The surface this antibody Fv covers is a largely polar patch of helix, loop and strand on a bacterial ArsR family transcriptional regulator, with a few hydrophobic side chains among the charges.

Target sequence: MIEKVIQALSEPKRREILQLVYEKELTSSSIASNFEISAPAISQHLKVLEGAGLVIVRKEGTKRYYGFKKEGFAELKQFIDHF

Starting design: VH: QVQLQQSGADLVRPGASVKLSCTASGFTITDGPIHWVKQRPEQGLEWIGRIEPKNGDTKYAPKFQDKATLTADTSSNTAYLQLSSLTSEDTAVYYCGRLSPYPSWGQGTTLTVSS VL: DIVMTQSQKLMSTSVGDRVSITCKASQIVDDAVAWYQQKPGQSPKPLIYLASLRQTGVPDRFTGSGSGTDFTLTINNVQSDDLADYFCLQKAQLPYTFGAGTKLELK

Computed backbone of the complex, before any changes:
């Protein structure tokens, strides 16, 4: 639903996280290290992004890797292209 | 354009204190942590610590805990490194910088501690 | 403290060569490694972050690789402008620590 996507994108940090995981699949700890913010703060941002369908999670052993999910932007793209 | 302009070279005597400055332009220092790094030819680069200017929170490398004090003045967009009880081991180039996600380093300040 | 070891202190090369500079962490740092270039009298210039991502404006002949503890900066088609000191930085935990550096010079 486009509402969740718009809300997820309203926060600048979440947009920066999306750009980063577009370039490389990363663990939450590597994302936190890159932005120099706390692990709970990154976890909360990633939860919002995942709930909006904008990131995909791939498990490898005990690690969770976050990547960009292009399919999550489909409704927003359709909305923009309509104009 | 993002820039960090550091104070000029300084010559000080052993036992004194010095306060080095680092002024940002093109961004506000409250956007993220400001880091300080010491460089000597034989010892390489050493991370001194960082300050979060929005709230004044600091973290120091243990080696610098009793040597360095980091402060910031958000009204002047300037971060400071104070070094106390100076010795010849404090002779170095000192850099301020942002390390990530948008790295930017100042030009460095040469500090010479000499009698 | 995490020790970052660059076992090569000096490397001699020729223009057009491919050179690889290594950096090893004393414990796992995942991808939290950056690479810097420094020329005499200049501040460090960022090249690579998160082990493999190039900073904006860095030529694609600079590539970073590795994860965990073993990291490599590779310079393809070395140019005379690439002669500098190169060092790694870990940002996995405080205190942040640098490698001692590798000087790249012409034969």
């Amino acid at each position: 639903m486009i509402e969740k996507v718009i809300q997820a994108l309203s926060e600048p940090k979440r947009r920066e996280i999306l750009q980063l995981v577009y370039e490389k699949e990363l663990t939450s700890s590597s994302i936190a290290s890159n932005f120099e913010i706390s692990a709970p703060a990154i976890s909360q941002h990633l939860k919002v992004l995942e709930g909006a369908g904008l990131v995909i999670v791939r498990k490898e052993g005990t690690k969770r890797y976050y990547g960009f999910k292009k399919e999550g932007f489909a409704e927003l793209k359709q909305f923009i292209d309509h104009f | 354009q993002v820039q960090l302009q550091q104070s000029g070279a300084d010559l000080v005597r052993p036992g004194a204190s010095v306060k080095l400055s680092c002024t940002a332009s093109g961004f506000t220092i409250t956007d993220g942590p400001i880091h300080w790094v010491k460089q000597r030819p034989e010892q390489g680069l050493e991370w001194i610590g960082r300050i979060e200017p929005k709230n004044g929170d600091t973290k120091y490398a243990p080696k610098f805990q009793d040597k360095a004090t980091l402060t910031a003045d958000t009204s002047s967009n300037t971060a400071y490194l104070q070094l106390s009880s100076l010795t010849s081991e404090d002779t170095a180039v000192y850099y301020c910088g942002r390390l990530s996600p948008y790295p930017s380093w100042g030009q460095g300040t040469t500090l010479t501690v000499s009698s | 403290d995490i020790v970052m070891t660059q076992s090569q202190k000096l490397m001699s090369t020729s223009v057009g060569d491919r050179v690889s500079i290594t950096c090893k962490a004393s414990q796992i740092v995942d991808d939290a490694v950056a690479w810097y270039q420094q020329k005499p009298g200049q501040s460090p210039k960022p090249l690579i972050y998160l082990a493999s991502l190039r900073q904006t404006g860095v030529p694609d002949r600079f590539t970073g690789s590795g994860s965990g503890t073993d990291f490599t900066l590779t310079i393809n088609n070395v140019q005379s402008d690439d002669l500098a000191d190169y060092f790694c930085l870990q940002k996995a935990q405080l205190p942040y620590t640098f490698g001692a550096g590798t000087k790249l010079e012409l034969k």

Binder residues are labelled VH or VL and numbered sequentially along each chain; unlabelled residues belong to the target. All structures and outcomes were computed, not measured by experiment.

At the start, VL Leu50 lay against the target's Leu20, Leu26, Ser30 and Asn34. VL Asp30 and VL Asp31 formed salt bridges with Lys63 and Lys24, respectively, while VH Pro33, VH His35, VL Lys91 and VL Tyr96 surrounded Glu36.

## Step 1: VH 101, VL 31 and 92

With VH P101R, VL D31E and VL A92L adopted, the target was predicted to be held more tightly. The longer VL Glu31 traded the Lys24 salt bridge for hydrogen bonds to Ser30, and VL Leu92 packed against Ser29, where alanine had only grazed Ser33. VH Arg101 exchanged packing on Phe35 for a backbone hydrogen bond with Asn34, and VL Asp30 switched from Ser29 to Thr27. Extra reach may have helped, though no mutation could be credited alone. All three were kept.

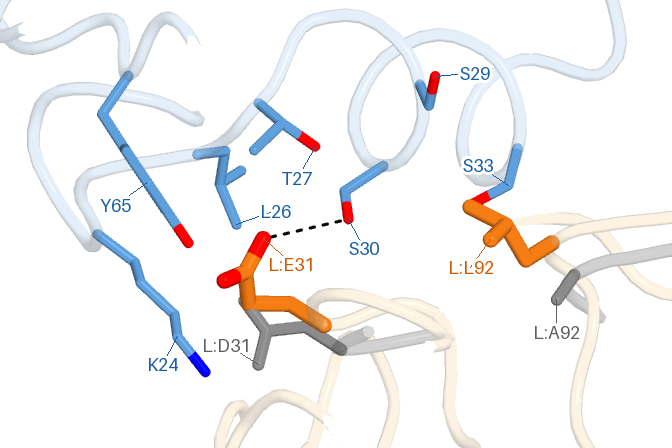
VL D31E and A92L near Lys24, Ser29 and Ser30, with old side chains gray, new ones orange and target residues blue. In every panel, a dashed line is a polar contact in that particular model; only those that persist from model to model count as bonds in the text.

## Step 2: VL 31 and 91

Against the target, VL E31Q with VL K91R made for a better predicted binder. VL Gln31 kept the Ser30 bonds and added hydrogen bonds to the backbone of Glu25 and Thr27. An amide can donate hydrogen bonds where a carboxylate cannot, which probably suited this loop. VL Arg91, like the lysine it replaced, made only glancing contact in this model. Both were carried forward.

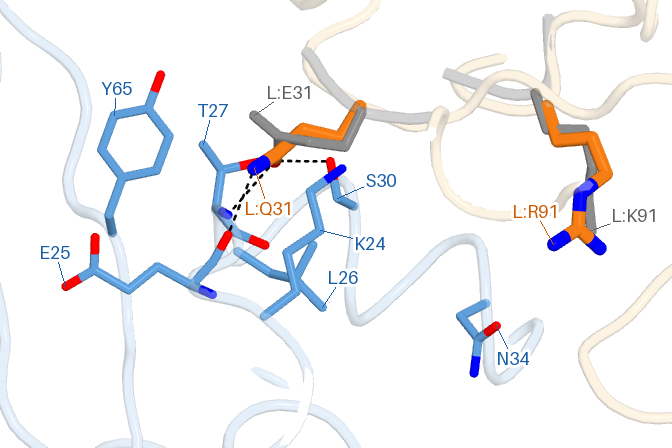
VL E31Q and K91R near Glu25, Thr27, Ser30 and Asn34.

## Step 3: VL 30, 51 and 53

The thing to know about VL D30T, A51Q and L53W is that together they greatly weakened the predicted interaction. No reliable pose emerged, so the cause was uncertain. Threonine lacks the charge with which VL Asp30 had paired with Lys63, and the other mutations added bulk beside Lys24. The design from step 2 was retained.

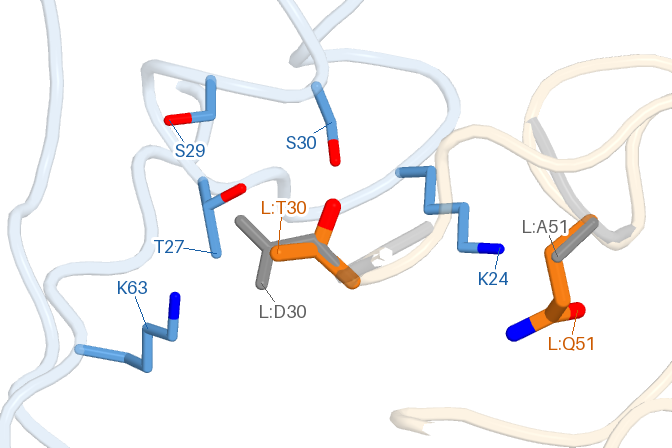
VL D30T and A51Q overlaid on the earlier pose, near Lys24, Thr27 and Lys63.

## Step 4: VL 50, 53 and 91

With VL L50I, L53I and R91S in place, the target was expected to be held far more weakly. VL Ile50 lost leucine's contacts with Leu20 and Ser30 and its backbone bond to Lys24, and VL Ile53 also let go of Lys24. Isoleucine branches closer to the backbone, so it may have fitted poorly despite being similarly hydrophobic. New hydrogen bonds from VL Ser91 to Ser33 did not rescue the set, which was dropped.

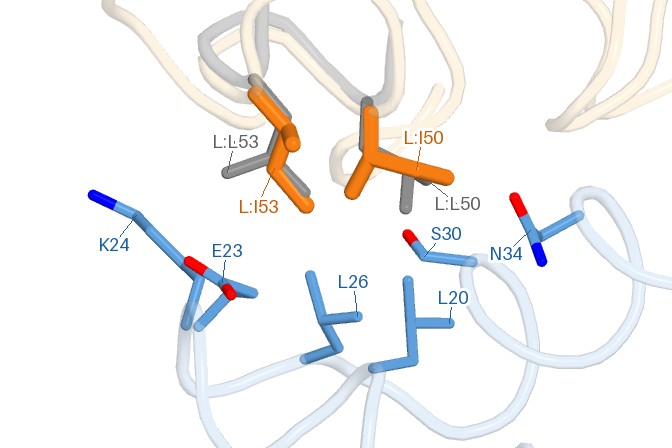
VL L50I and L53I near Leu20, Glu23, Lys24 and Leu26.

## Step 5: VH 52 and 101

VH E52K with VH R101P made for an essentially unchanged binder in the predictions. VH Lys52 brushed Glu36, where glutamate had made no steady contact. The restored VH Pro101, like the arginine, only skimmed Asn34 and Phe35. Such marginal contacts fitted the flat result, and neither mutation was kept.

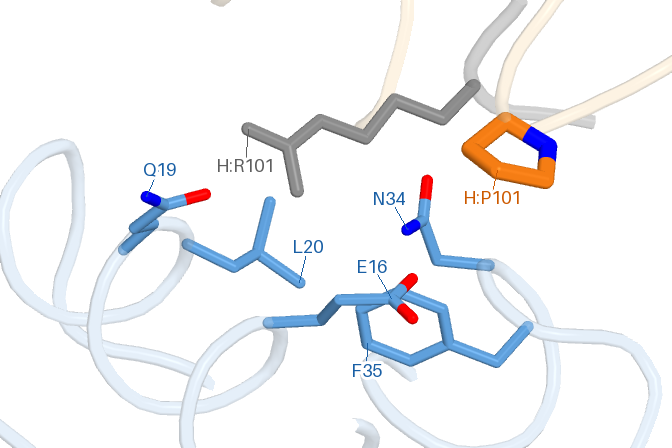
VH R101P near Glu16, Asn34 and Phe35.

## Step 6: VH 33, VL 50 and 53

Together, VH P33L, VL L50P and VL L53I sharply weakened the modelled interaction. The complex could not be placed with confidence. The original residues had packed against Glu36, the Leu20 and Leu26 patch, and Glu23 and Lys24, respectively, so several supports may have gone at once. The set was discarded.

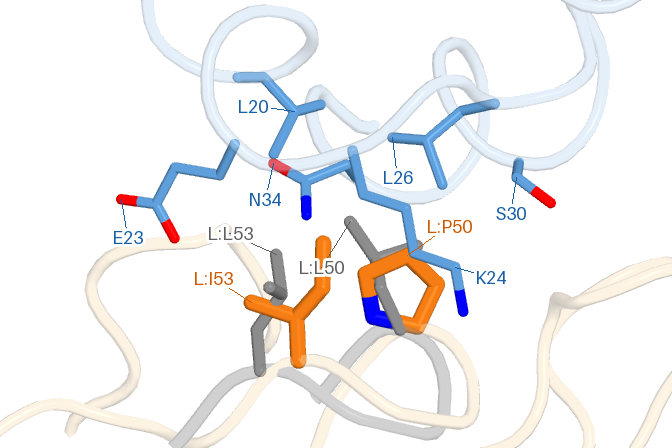
VL L50P and L53I near Leu20, Lys24, Leu26 and Asn34.

## Step 7: VH 52, 101 and 102

Once VH E52K, R101P and Y102P were combined, the target was predicted to be held more tightly. VH Pro101 now packed against Asn34, while VH Lys52 again only brushed Glu36. The sole difference from step 5 was VH Y102P, which pointed to that mutation as the deciding one in this background. Neither tyrosine nor proline there touched the target steadily, so the effect was presumably indirect, perhaps through a stiffer CDR-H3 loop. This became the best design so far.

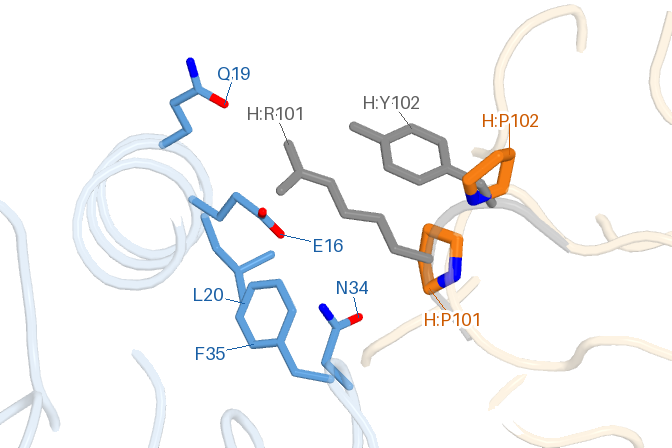
VH R101P and Y102P near Leu20, Asn34 and Phe35.

## Step 8: VH 33 and VL 50

VH P33Y with VL L50P made for a much worse predicted binder. VH Tyr33 still packed on Glu36, but VL Pro50 lost Ser30, Asn34 and the backbone bond to Lys24. Proline has no backbone NH to donate, a plausible reason for that bond's loss. VL Ser52 also lost its hydrogen bond to Lys24, and the contacts of VH Ser100 were rearranged. Neither mutation was kept.

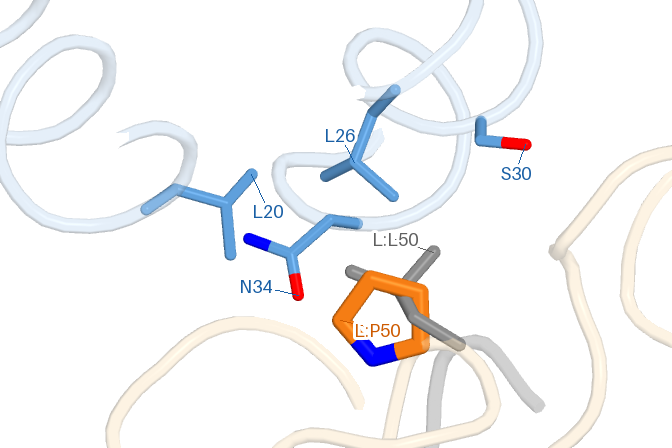
VL L50P near Leu20, Leu26, Ser30 and Asn34.

## Step 9: VH 33, VL 31 and 92

The combination of VH P33Y, VL Q31D and VL L92A greatly weakened the computed interaction. VL Asp31 regained the Lys24 salt bridge but gave up the bonds to Glu25, Thr27 and Ser30, and VL Ala92 fell short of Ser29. VH Tyr33 stayed on Glu36, while VH Ser100 lost its bonds to Asn34 and Glu36. The salt bridge seemed a poor exchange for glutamine's network, although the other mutations may have shared the blame. The set was dropped.

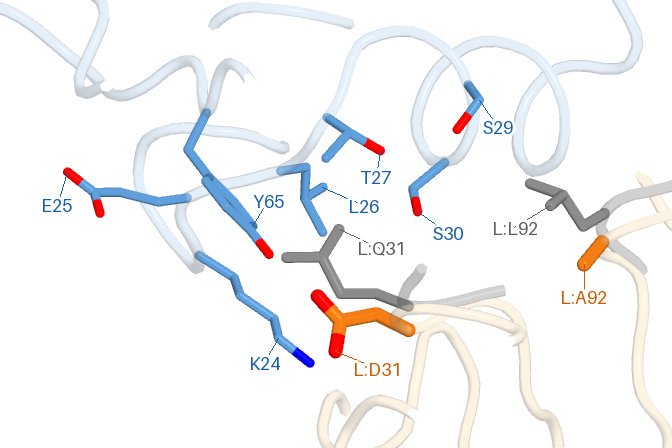
VL Q31D and L92A near Lys24, Glu25, Thr27, Ser29 and Ser30.

## Step 10: VH 101, VL 30 and 50

With VH P101L, VL D30N and VL L50Q, the target was expected to be held much more weakly. No dependable pose was found. Asparagine removed the charge facing Lys63, glutamine put a polar group where leucine had met Leu20 and Leu26, and VH 101 lost the ring that had rested on Asn34. Any of these might have mattered, and none was kept.

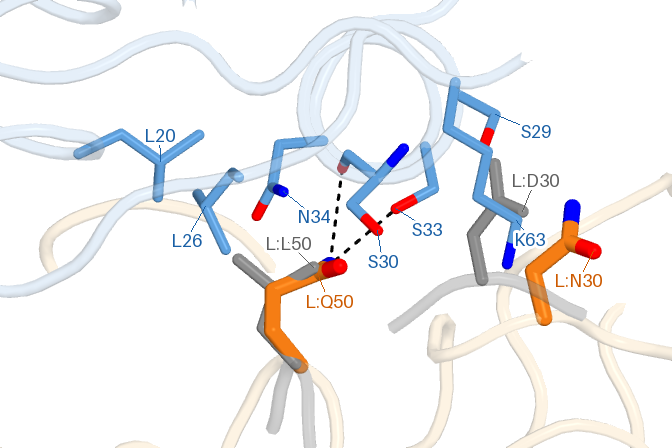
VL L50Q and D30N near Leu20, Leu26 and Lys63.

## Step 11: VH 100, VL 30 and 31

VH S100T, VL D30N and VL Q31N made for a far worse binder in the model. The pose was too uncertain to read. Each change looks conservative, yet threonine might have crowded the serine's bonds to Asn34 and Glu36, VL Asn30 could not form a salt bridge, and VL Asn31 may have been too short to reach the target's backbone. The design from step 7 stayed.

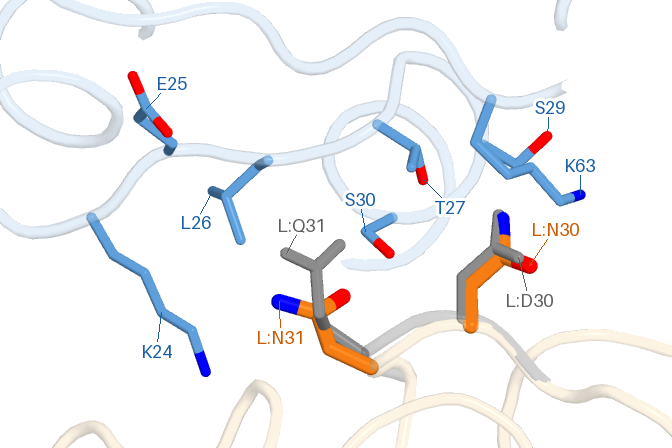
VL D30N and Q31N overlaid on the earlier pose, near Glu25, Thr27 and Lys63.

## Step 12: VH 33 and 35, VL 92

Taken together, VH P33Y, VH H35R and VL L92Y severely weakened the predicted interaction. VH Tyr33 gained a hydrogen bond to the backbone of Glu36, and VL Tyr92 still packed on Ser29. However, VH Arg35 lost histidine's bond to Glu36 despite its complementary charge, and VH Ser100 and VH Pro101 lost their hold on Asn34. Larger side chains may have crowded this corner, and the set was rejected.

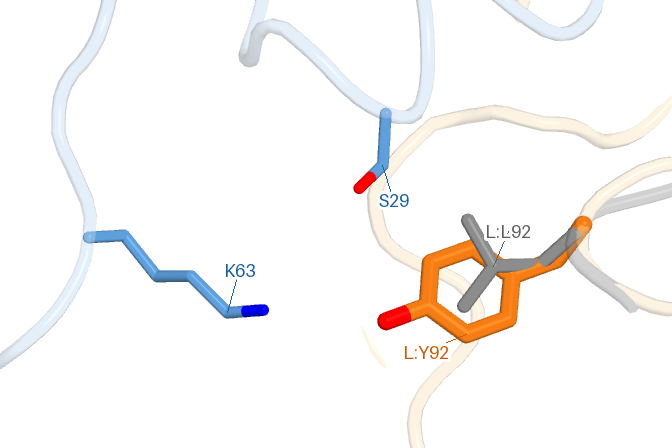
VL L92Y near Ser29 and Lys63.

## Step 13: VL 30, 50 and 91

With VL D30N, L50I and R91I adopted, the target was predicted to be held far more weakly. The model offered no trustworthy pose. In the best design so far, VL Arg91 hydrogen-bonded to Ser33 and formed a salt bridge with Glu36, a pairing isoleucine cannot make. Losing that along with the charge facing Lys63 and the shape of VL Leu50 may explain the result. Nothing was carried forward.

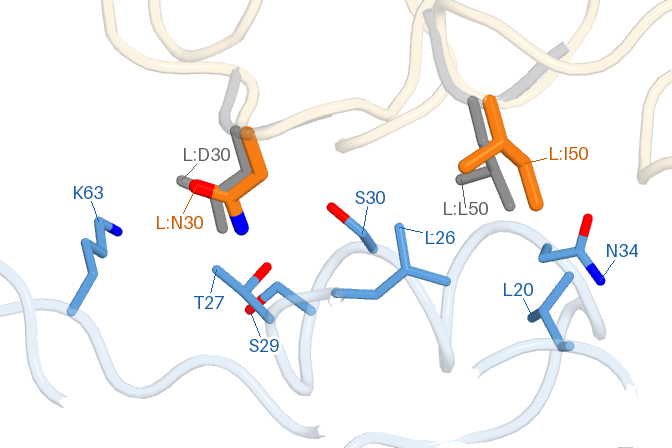
VL L50I and D30N overlaid on the earlier pose, near Leu20, Leu26 and Lys63.

## Step 14: VL 28, 52 and 96

VL I28W, S52L and Y96N made for a much poorer predicted binder. VL Leu52 packed on Lys24 in place of serine's hydrogen bond, and neighbouring VL Leu50 and VL Leu53 lost their Lys24 contacts. VL Trp28 only grazed Lys63, as isoleucine had, and VL Asn96 lost a faint contact with Glu36. The loosened grip on Lys24 was the most visible candidate cause. These mutations were dropped.

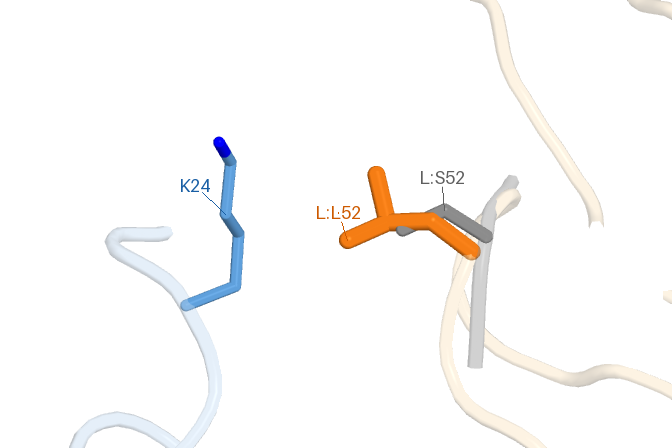
VL S52L beside Lys24.

## Step 15: VH 99, VL 30 and 53

As a set, VH L99F, VL D30G and VL L53H greatly weakened the computed interaction. No convincing pose resulted. Glycine left no side chain for Thr27 or Lys63, and histidine replaced the leucine lying against Glu23 and Lys24. VH Leu99 had made no steady contact, so the part played by phenylalanine was unclear. The best design so far was unchanged.

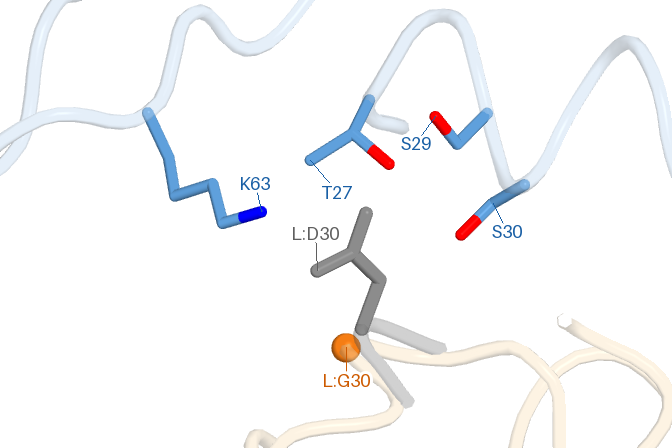
VL D30G overlaid on the earlier pose, near Thr27 and Lys63.

## Step 16: VL 30, 52 and 53

With VL D30E, S52A and L53F, the target was expected to be held much more weakly. VL Glu30 preserved the Thr27 bond and Lys63 salt bridge, and VL Phe53 extended its packing to Leu20 and Leu26. Yet VL Ala52 could not replace serine's hydrogen bond to Lys24, VL Leu50 lost its backbone bond there, and VH Ser100 lost its bond to Asn34. Broader packing apparently did not repay those losses, and the set was not kept.

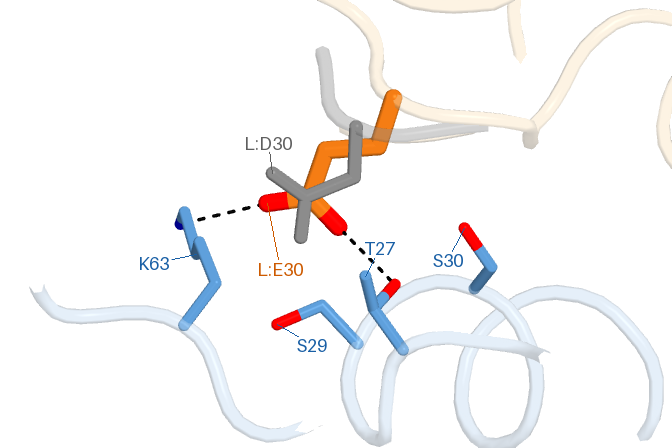
VL D30E near Thr27, Ser29 and Lys63.

## What this target wants

The best design overall came from step 7 and differed from the start by VH E52K and Y102P and VL D31Q, K91R and A92L. It was predicted to bind far better than the starting design, with a confidently modelled interface.

Final design: VH: QVQLQQSGADLVRPGASVKLSCTASGFTITDGPIHWVKQRPEQGLEWIGRIKPKNGDTKYAPKFQDKATLTADTSSNTAYLQLSSLTSEDTAVYYCGRLSPPPSWGQGTTLTVSS VL: DIVMTQSQKLMSTSVGDRVSITCKASQIVDQAVAWYQQKPGQSPKPLIYLASLRQTGVPDRFTGSGSGTDFTLTINNVQSDDLADYFCLQRLQLPYTFGAGTKLELK

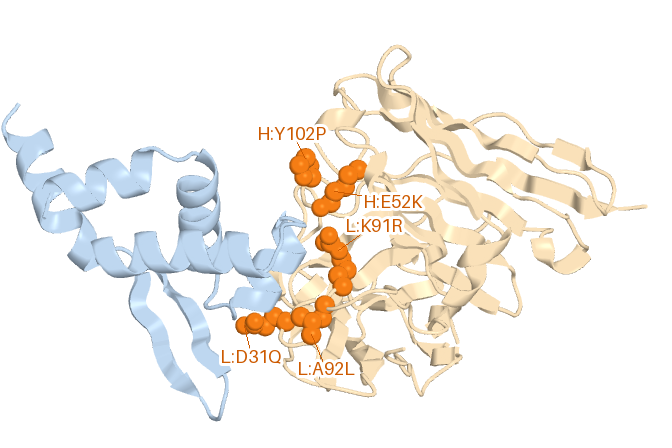
The whole final complex, with the target pale blue, the binder pale orange and side chains that differ from the start as orange spheres.

The predictions favored an interface carried largely by VL: glutamine at 31 for the Glu25 and Thr27 backbone and Ser30, and leucine at 50 for the Leu20 and Leu26 patch. They also favored an acid at VL 30 for Thr27 and Lys63, a small hydroxyl at VL 52 for Lys24, and leucines at VL 53 and 92 for packing. Around Ser33, Asn34 and Glu36, the preferred set was VL Arg91 with VH Pro33, His35, Ser100 and Pro101, probably supported by VH Pro102.

The predictions disfavored designs that removed the charge at VL 30, replaced either CDR-L2 leucine, shortened VL 31, lost the VL 52 hydroxyl or added bulk near Glu36. Because mutations always came in groups, these warnings apply more firmly to the combinations than to any single residue.